A methionine just behind the N-terminus of the phage head-tail connector protein is the hub of this site, touched by both a loop and the third helix of a 63-residue minibinder. Every structure and binding outcome here is computed, and none has been measured.

The target sequence is: MLMTRSNPTGLAVDLDVLKLALRIGADADDDRLTQLIRAETARYEAFTGRVLLPTGFRLSLAGWSFPACLPVLPVRTVSSVTYLDPDHAEQTLSASAWYAVEAAPLWSVDLDTQASLPALSDRPWPVRIDFDAGHDDPEASGAGDVPALAQRADDQDAIIHMVGVTYDQGAPLDFDAMRKVFGSRRVIG

The starting binder is: MEIDFDMDDEDSMREALRRFAEENGLEYTGDAEKDYEAYLKIVDKVPPSISFLVSFIFFKLLD

Folding the sequences together gives this model.
Amino acid sequence: MLMTRSNPTGLAVDLDVLKLALRIGADADDDRLTQLIRAETARYEAFTGRVLLPTGFRLSLAGWSFPACLPVLPVRTVSSVTYLDPDHAEQTLSASAWYAVEAAPLWSVDLDTQASLPALSDRPWPVRIDFDAGHDDPEASGAGDVPALAQRADDQDAIIHMVGVTYDQGAPLDFDAMRKVFGSRRVIG
Amino acid sequence: MEIDFDMDDEDSMREALRRFAEENGLEYTGDAEKDYEAYLKIVDKVPPSISFLVSFIFFKLLD
């Protein structure tokens, strides 16, 4: 199973909020602090499985190996299942042929069709699941299913802590420190 | 830069880390703890989508 993701366009923690929490009054390090917020957010997301900013993902599979577990949360929507046919052309599997399994702790995608599955290319990774994960904009009403990022204060505090350690000590939290401080936040161990 | 790995294949994950290290001028030892420490020195210079995937691989190997 192969996974790819988009780059988020915003910050999980506003720079001004970070600077206030860390008692940083000057602007000289703003570019560095912004880069640290992005990097430490990505590290936190990978460690916990909790995606903070709206992000597109693709899972690519070797075949019709379903159900397929989605390794991050919260899932916002599963957009499509696509595949390469024997002529290596991209095809969209009918939306009636698959469904999301909205289970805890993680969603999965399963196939509804029992009779037959389309023939696949012999190229690697011919089956693809596209889905969106992460939280809504802090000012959004939370489109019913997914709360706004502002409701994730514990995750935002974690990012501030990680940035603060790197900024003050010149080195990020290592893996053992991550387990000790954030291990209870992990969705999958 | 692309990170292309199989989540179910430890050798594929290690090869992805080796390629990442080479592309970023890092020494690759094959010891996930040492290689993770080397990655941490440049973590703020890597795009978020790549940082996520590289960190994901390291955490799978270190667990």
């Amino acid at each position: 199973m192969l996974m790819t993701r988009s780059n988020p366009t915003g910050l999980a923690v506003d720079l001004d909020v970070l600077k206030l929490a860390l008692r940083i009054g000057a602007d000289a390090d703003d570019d560095r602090l912004t880069q640290l917020i992005r990097a430490e957010t990505a590290r936190y997301e990978a460690f916990t499985g909790r995606v903070l900013l709206p992000t597109g993902f693709r899972l690519s599979l070797a075949g019709w190996s379903f159900p397929a577990c989605l390794p991050v949360l919260p899932v916002r929507t599963v957009s499509s299942v696509t595949y390469l046919d024997p002529d290596h052309a991209e095809q969209t599997l009918s939306a009636s042929a698959w469904y999301a399994v909205e289970a805890a702790p993680l969603w999965s995608v399963d196939l509804d069709t029992q009779a037959s599955l389309p023939a696949l290319s012999d190229r690697p990774w011919p089956v693809r699941i596209d889905f969106d994960a992460g939280h809504d904009d802090p000012e959004a009403s939370g489109a019913g299913d997914v709360p706004a990022l502002a409701q994730r204060a514990d995750d935002q505090d974690a990012i501030i802590h990680m940035v603060g350690v790197t900024y003050d000590q010149g080195a990020p939290l290592d893996f053992d420190a991550m387990r000790k401080v954030f291990g209870s936040r992990r969705v999958i161990g | 830069m692309e990170i292309d790995f199989d989540m179910d294949d430890e050798d594929s994950m290690r090869e992805a880390l080796r390629r990442f290290a080479e592309e970023n001028g890092l020494e690759y030892t094959g010891d996930a703890e040492k290689d993770y420490e080397a990655y941490l020195k440049i973590v703020d210079k890597v795009p978020p989508s790549i940082s996520f995937l590289v960190s994901f691989i390291f955490f799978k190997l270190l667990d």

Each candidate mutates the template, meaning the best binder so far.

The first candidate changes proline 48 to threonine, phenylalanine 52 to leucine and aspartate 63 to leucine, and is predicted to weaken binding greatly. Phe52, on helix 3, lies against target Met3, Arg5, Glu45, Ala46 and Phe57. Leucine keeps Met3 and Phe57 but trades the others for Val51 and Val72. The binder's C-terminal salt bridge to target Arg186 also goes, and the whole pose moves.

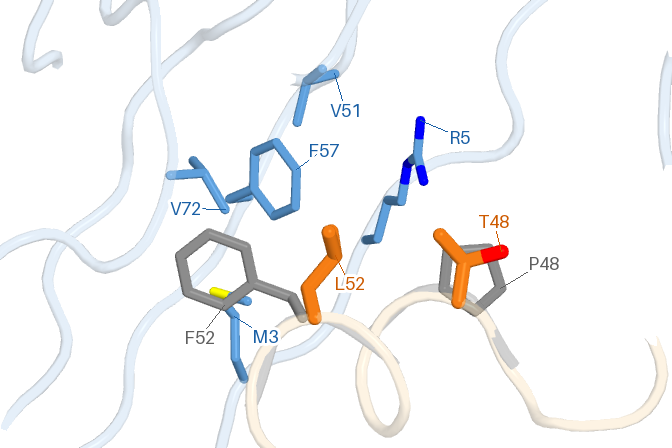
Phenylalanine 52 to leucine and proline 48 to threonine, with the old binder overlaid on the new pose, old side chains gray, new ones orange, and target Met3, Arg5 and Phe57 blue. Each close-up shows one of several predicted models, with close polar atoms joined by dashes; only those that persist from model to model count as bonds in the text.

Aspartate 4 to tyrosine, proline 48 to serine and phenylalanine 52 to glutamine are together computed to be unfavorable. Gln52 misses target Met3 and Phe57, and binder Leu53 and Phe56 also leave Met3. A polar amide probably suits these greasy side chains poorly.

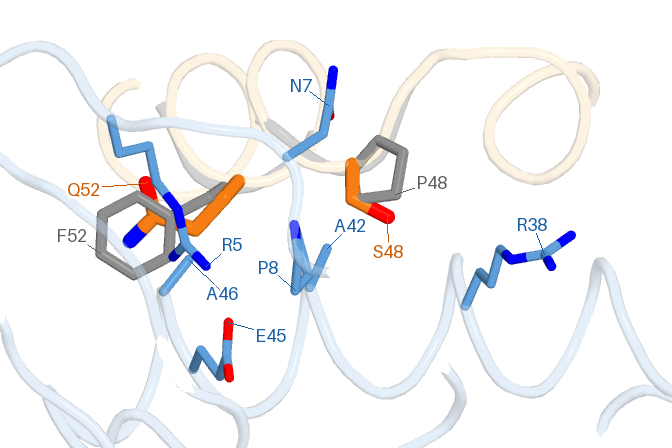
Phenylalanine 52 to glutamine and proline 48 to serine, near target Arg5, Asn7 and Ala46.

Changing aspartate 44 to valine, phenylalanine 59 to isoleucine and aspartate 63 to glutamate is predicted to be neutral, so the template stays. Ile59 covers the same target patch of Ala46, Phe47 and Phe175, and Glu63 preserves the salt bridge.

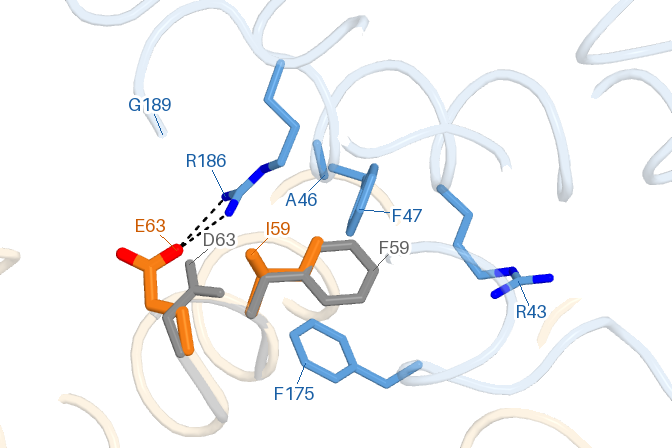
Phenylalanine 59 to isoleucine and aspartate 63 to glutamate, with target Phe47, Phe175 and Arg186.

A candidate with methionine 7 to tyrosine, tyrosine 36 to glutamine and proline 48 to tryptophan is predicted to be deleterious. Trp48 gains broad packing and a hydrogen bond to target Glu45, but position 7 loses target Met3 and position 36 its hydrogen bond to target Arg43. Those losses may outweigh the added surface.

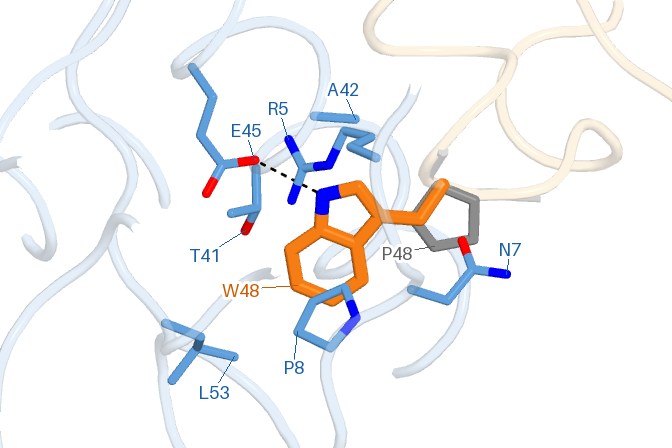
Proline 48 to tryptophan, among target Pro8, Thr41, Ala42 and Glu45.

Valine 43 to histidine, phenylalanine 52 to tyrosine and phenylalanine 58 to leucine are together predicted to strengthen binding, and all enter the template. Where valine only grazed the target, His43 rests against its Ala39, Glu40 and Pro172 and hydrogen bonds to Glu40. Tyr52 keeps the old ring's partners, Leu58 makes no lasting contact, and binder Asp8 gains a hydrogen bond to the target's Met1 backbone. Histidine is the likeliest contributor, though it is not tested alone.

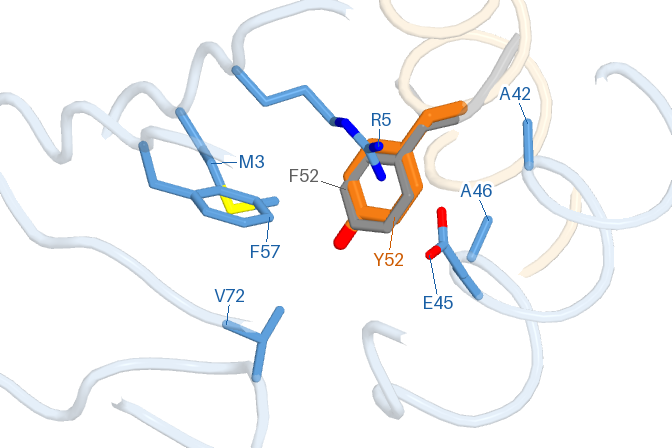
Phenylalanine 52 to tyrosine, with target Met3, Arg5, Glu45, Ala46 and Phe57.

Pairing serine 49 to aspartate with leucine 62 to lysine is computed to be unfavorable. Asp49 still hydrogen bonds to target Asn7 but no longer leans on target Arg5. Lys62 stays on target Phe175, where a charged side chain may be a poorer partner than leucine.

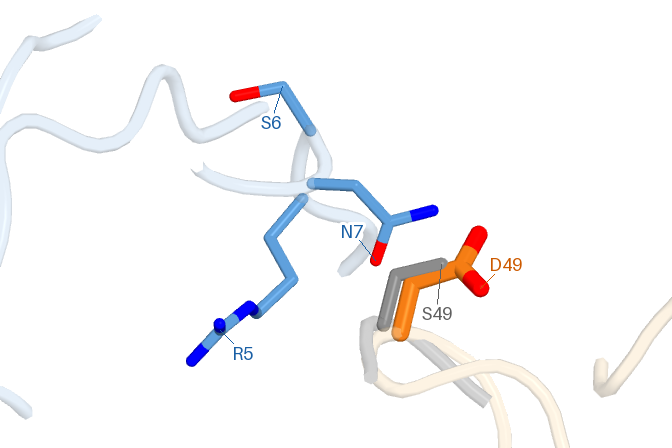
Serine 49 to aspartate, beside target Arg5, Ser6 and Asn7.

Aspartate 4 to isoleucine with proline 47 to serine is predicted to be beneficial, and both are carried forward. These loop positions only brush target Leu2 and Asn7, respectively, before and after. Binder Ser49 switches a hydrogen bond from target Asn7 to the backbone of target Arg5, but the contacts do not clearly explain the gain.

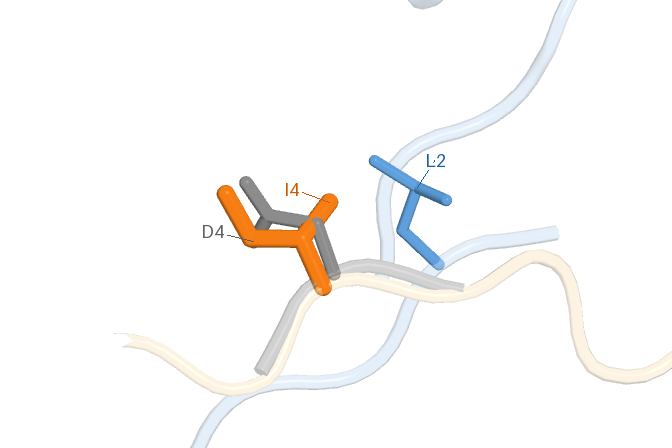
Aspartate 4 to isoleucine, next to target Leu2.

With phenylalanine 56 to tryptophan and leucine 62 to methionine, predicted binding is essentially unchanged, and neither is kept. They still meet target Met3 and Phe175, respectively, suggesting some latitude in hydrophobic shape.

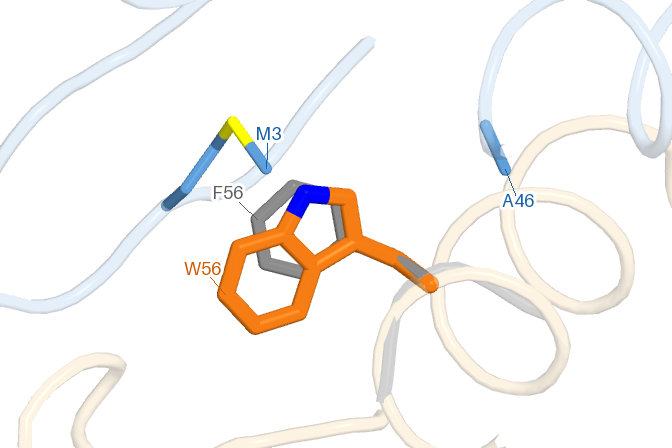
Phenylalanine 56 to tryptophan, with target Met3 and Ala46.

Phenylalanine 5 to tyrosine, tyrosine 52 to glycine and serine 55 to proline are computed to be strongly unfavorable as a set. Glycine gives up all the ring's packing, and position 55 moves from target Arg43 to Ala46. Glycine and proline also tend to destabilize helices, so helix 3 itself may suffer.

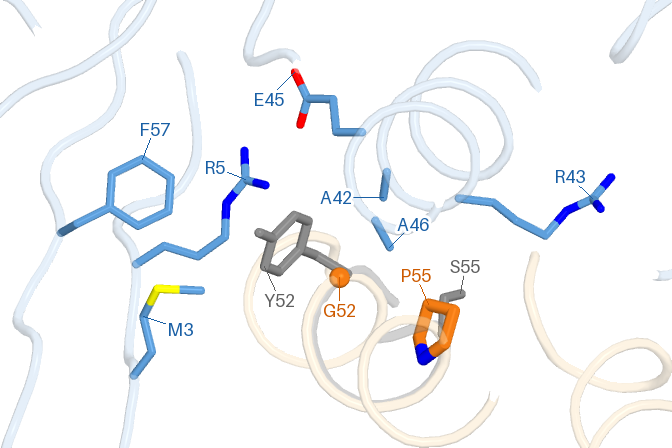
Tyrosine 52 to glycine and serine 55 to proline, facing target Met3, Arg43, Ala46 and Phe57.

Mutating aspartate 6 to glutamine, proline 48 to valine and leucine 62 to isoleucine is predicted to weaken binding sharply. Val48 and Ile62 retain target Arg38 and Phe175, but binder positions 6 and 8 both lose hydrogen bonds to the target's Met1 backbone. A looser hold on the N-terminus is a plausible cause.

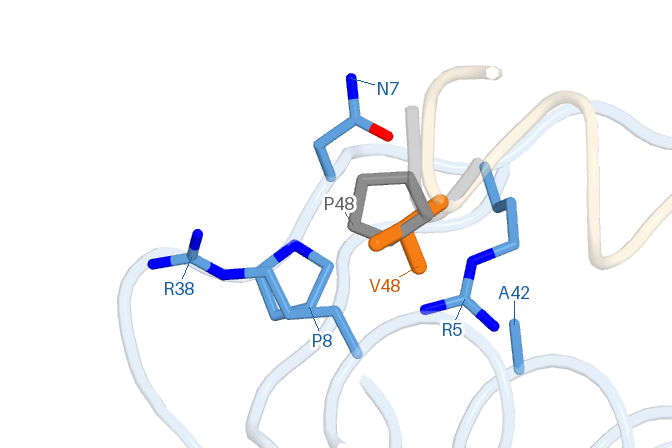
Proline 48 to valine, near target Asn7, Pro8 and Arg38.

The combination of phenylalanine 5 to tyrosine, leucine 40 to aspartate and leucine 62 to phenylalanine is predicted to be highly deleterious. Leu40, on helix 2, lies against target Arg43 and Pro172. Aspartate forms a salt bridge with that arginine, while binder Ser55 loses contact with it. The new ion pair may not repay the cost of stripping water from a carboxylate.

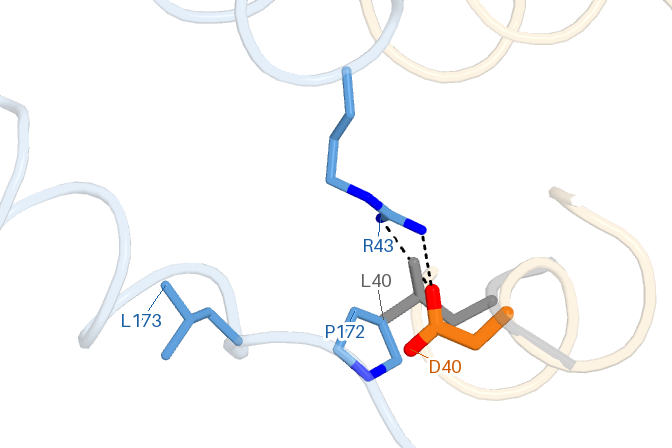
Leucine 40 to aspartate, with target Arg43, Pro172 and Leu173.

Methionine 7 to alanine plus phenylalanine 56 to methionine is computed to be unfavorable. Ala7 keeps the backbone hydrogen bond to target Met1 but cannot reach target Met3, which Met56 still touches. That suggests side-chain reach matters at position 7.

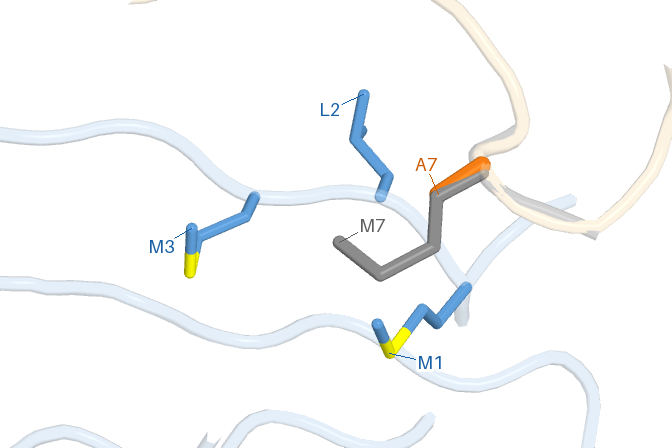
Methionine 7 to alanine, beside target Met1, Leu2 and Met3.

Aspartate 6 to serine, tyrosine 52 to methionine and leucine 53 to glutamate are jointly predicted to weaken binding greatly. Ser6 preserves the aspartate's contacts, but Met52 loses target Met3, Glu45 and Phe57, and binder Glu53 and Phe56 also come off Met3. Uncovering that hydrophobic patch is the probable cost.

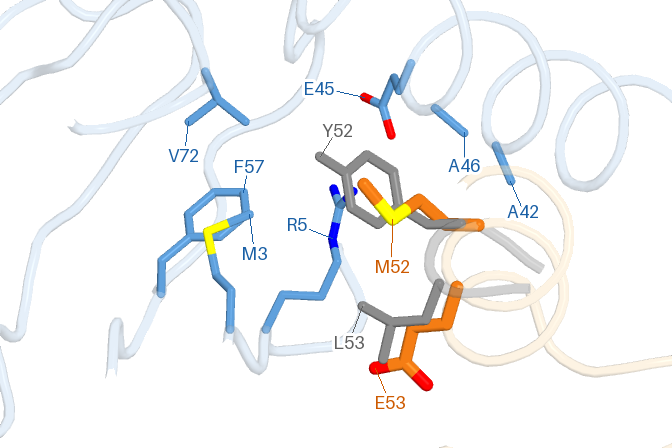
Tyrosine 52 to methionine and leucine 53 to glutamate, with target Met3, Arg5 and Phe57.

A candidate carrying methionine 7 to glutamate, histidine 43 to serine and tyrosine 52 to phenylalanine is computed to be very unfavorable. Glu7 loses both target Met3 and the backbone pairing with target Met1, while Ser43 drops the hydrogen bond to target Glu40. Phe52 also misses Met3 here, but it reaches it in the starting binder, so the other mutations are likelier culprits.

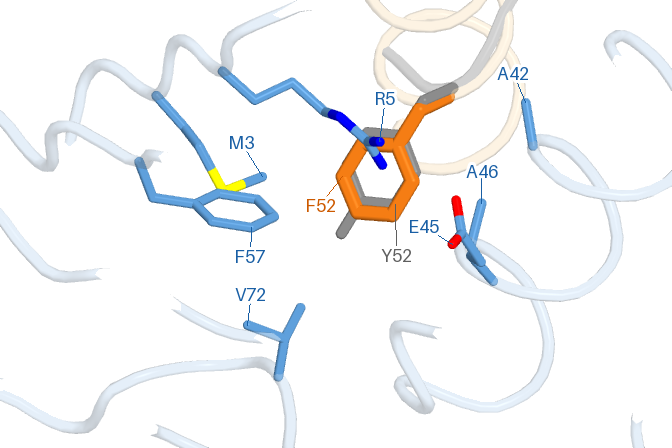
Tyrosine 52 to phenylalanine, among target Met3, Arg5, Glu45 and Phe57.

Changing tyrosine 36 to phenylalanine, proline 48 to glutamine and serine 55 to asparagine is predicted to be deleterious. Without its hydroxyl, residue 36 cannot hydrogen bond to target Arg43. Binder Leu40 loses that arginine too, and binder His43 packs less, so the hydroxyl may help organize this region.

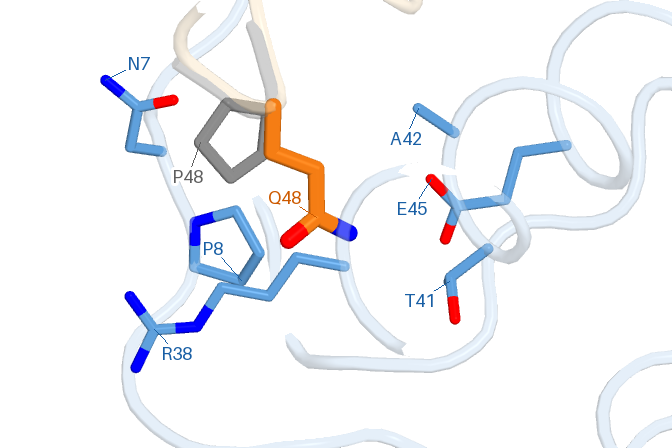
Proline 48 to glutamine, near target Asn7, Pro8, Arg38 and Ala42.

Aspartate 6 to asparagine with aspartate 63 to threonine is predicted to weaken binding. Asn6 keeps target Met1 and Trp125, whereas Thr63 offers target Arg186 a hydrogen bond in place of a salt bridge. The lost charge pairing may be responsible.

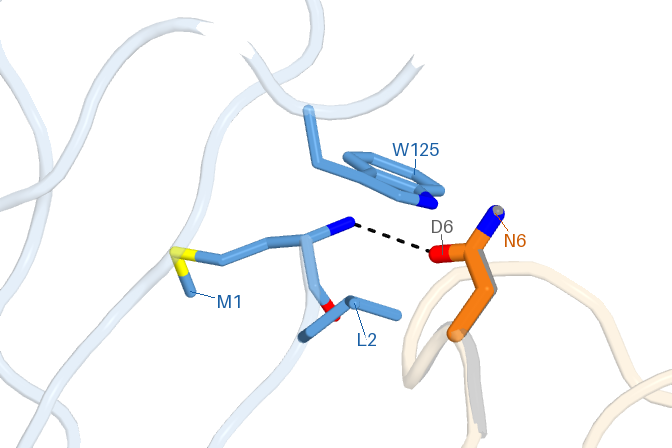
Aspartate 6 to asparagine, with target Met1, Leu2 and Trp125.

Together, aspartate 6 to glycine and tyrosine 36 to asparagine are computed to be unfavorable. Gly6 loses target Trp125 and the hydrogen bond to target Met1. The short Asn36 gives up target Arg43 and Asp174 and only skims Phe175, so two separate parts of the interface thin out.

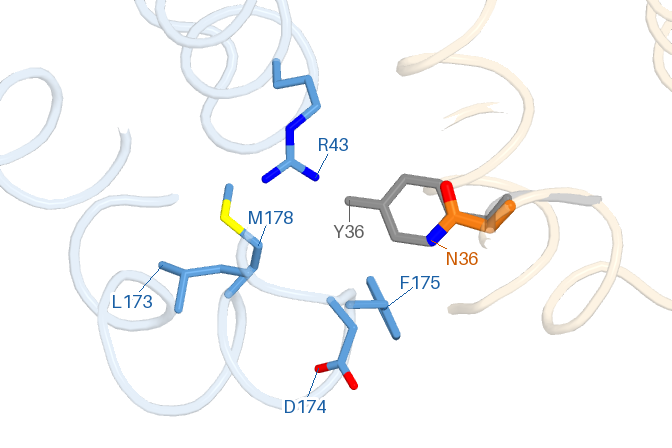
Tyrosine 36 to asparagine, facing target Arg43, Asp174 and Phe175.

The best design overall carries aspartate 4 to isoleucine, valine 43 to histidine, proline 47 to serine, phenylalanine 52 to tyrosine and phenylalanine 58 to leucine. It is predicted to bind far better than the starting binder, with a confidently modelled interface.

Its sequence is: MEIIFDMDDEDSMREALRRFAEENGLEYTGDAEKDYEAYLKIHDKVSPSISYLVSFILFKLLD

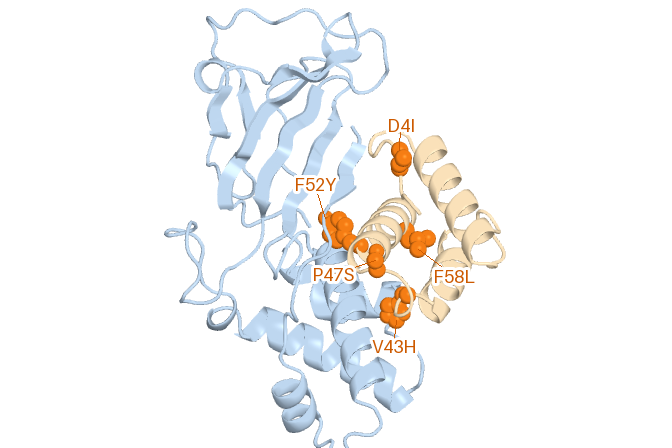
The whole final complex, with the target pale blue, the binder pale orange and side chains that differ from the start as orange spheres.

Since the mutations come in groups, the preferences of single positions are inferences. The predictions favor an aromatic ring at binder position 52, set among target Met3, Arg5, Glu45, Ala46 and Phe57, with methionine at 7 and hydrophobic side chains at 53 and 56 closing around Met3. They also favor a binder loop of Asp6, Met7 and Asp8 that hydrogen bonds to the target's Met1 backbone.

Elsewhere, the favored binder offers Tyr36 and Leu40 to target Arg43, His43 to target Glu40, and Ser49 to target Arg5 and Asn7. Hydrophobic residues at 59 and 62 cover target Phe175, and an acid at 63, either aspartate or glutamate, pairs with target Arg186.

The predictions argue against nonaromatic residues at 52, helix breakers within helix 3, and charges at 7, 40, 53 or 62. Binder Pro48 is also best left alone, since every candidate replacing it has weaker predicted binding, even when the new side chain touches more of the target.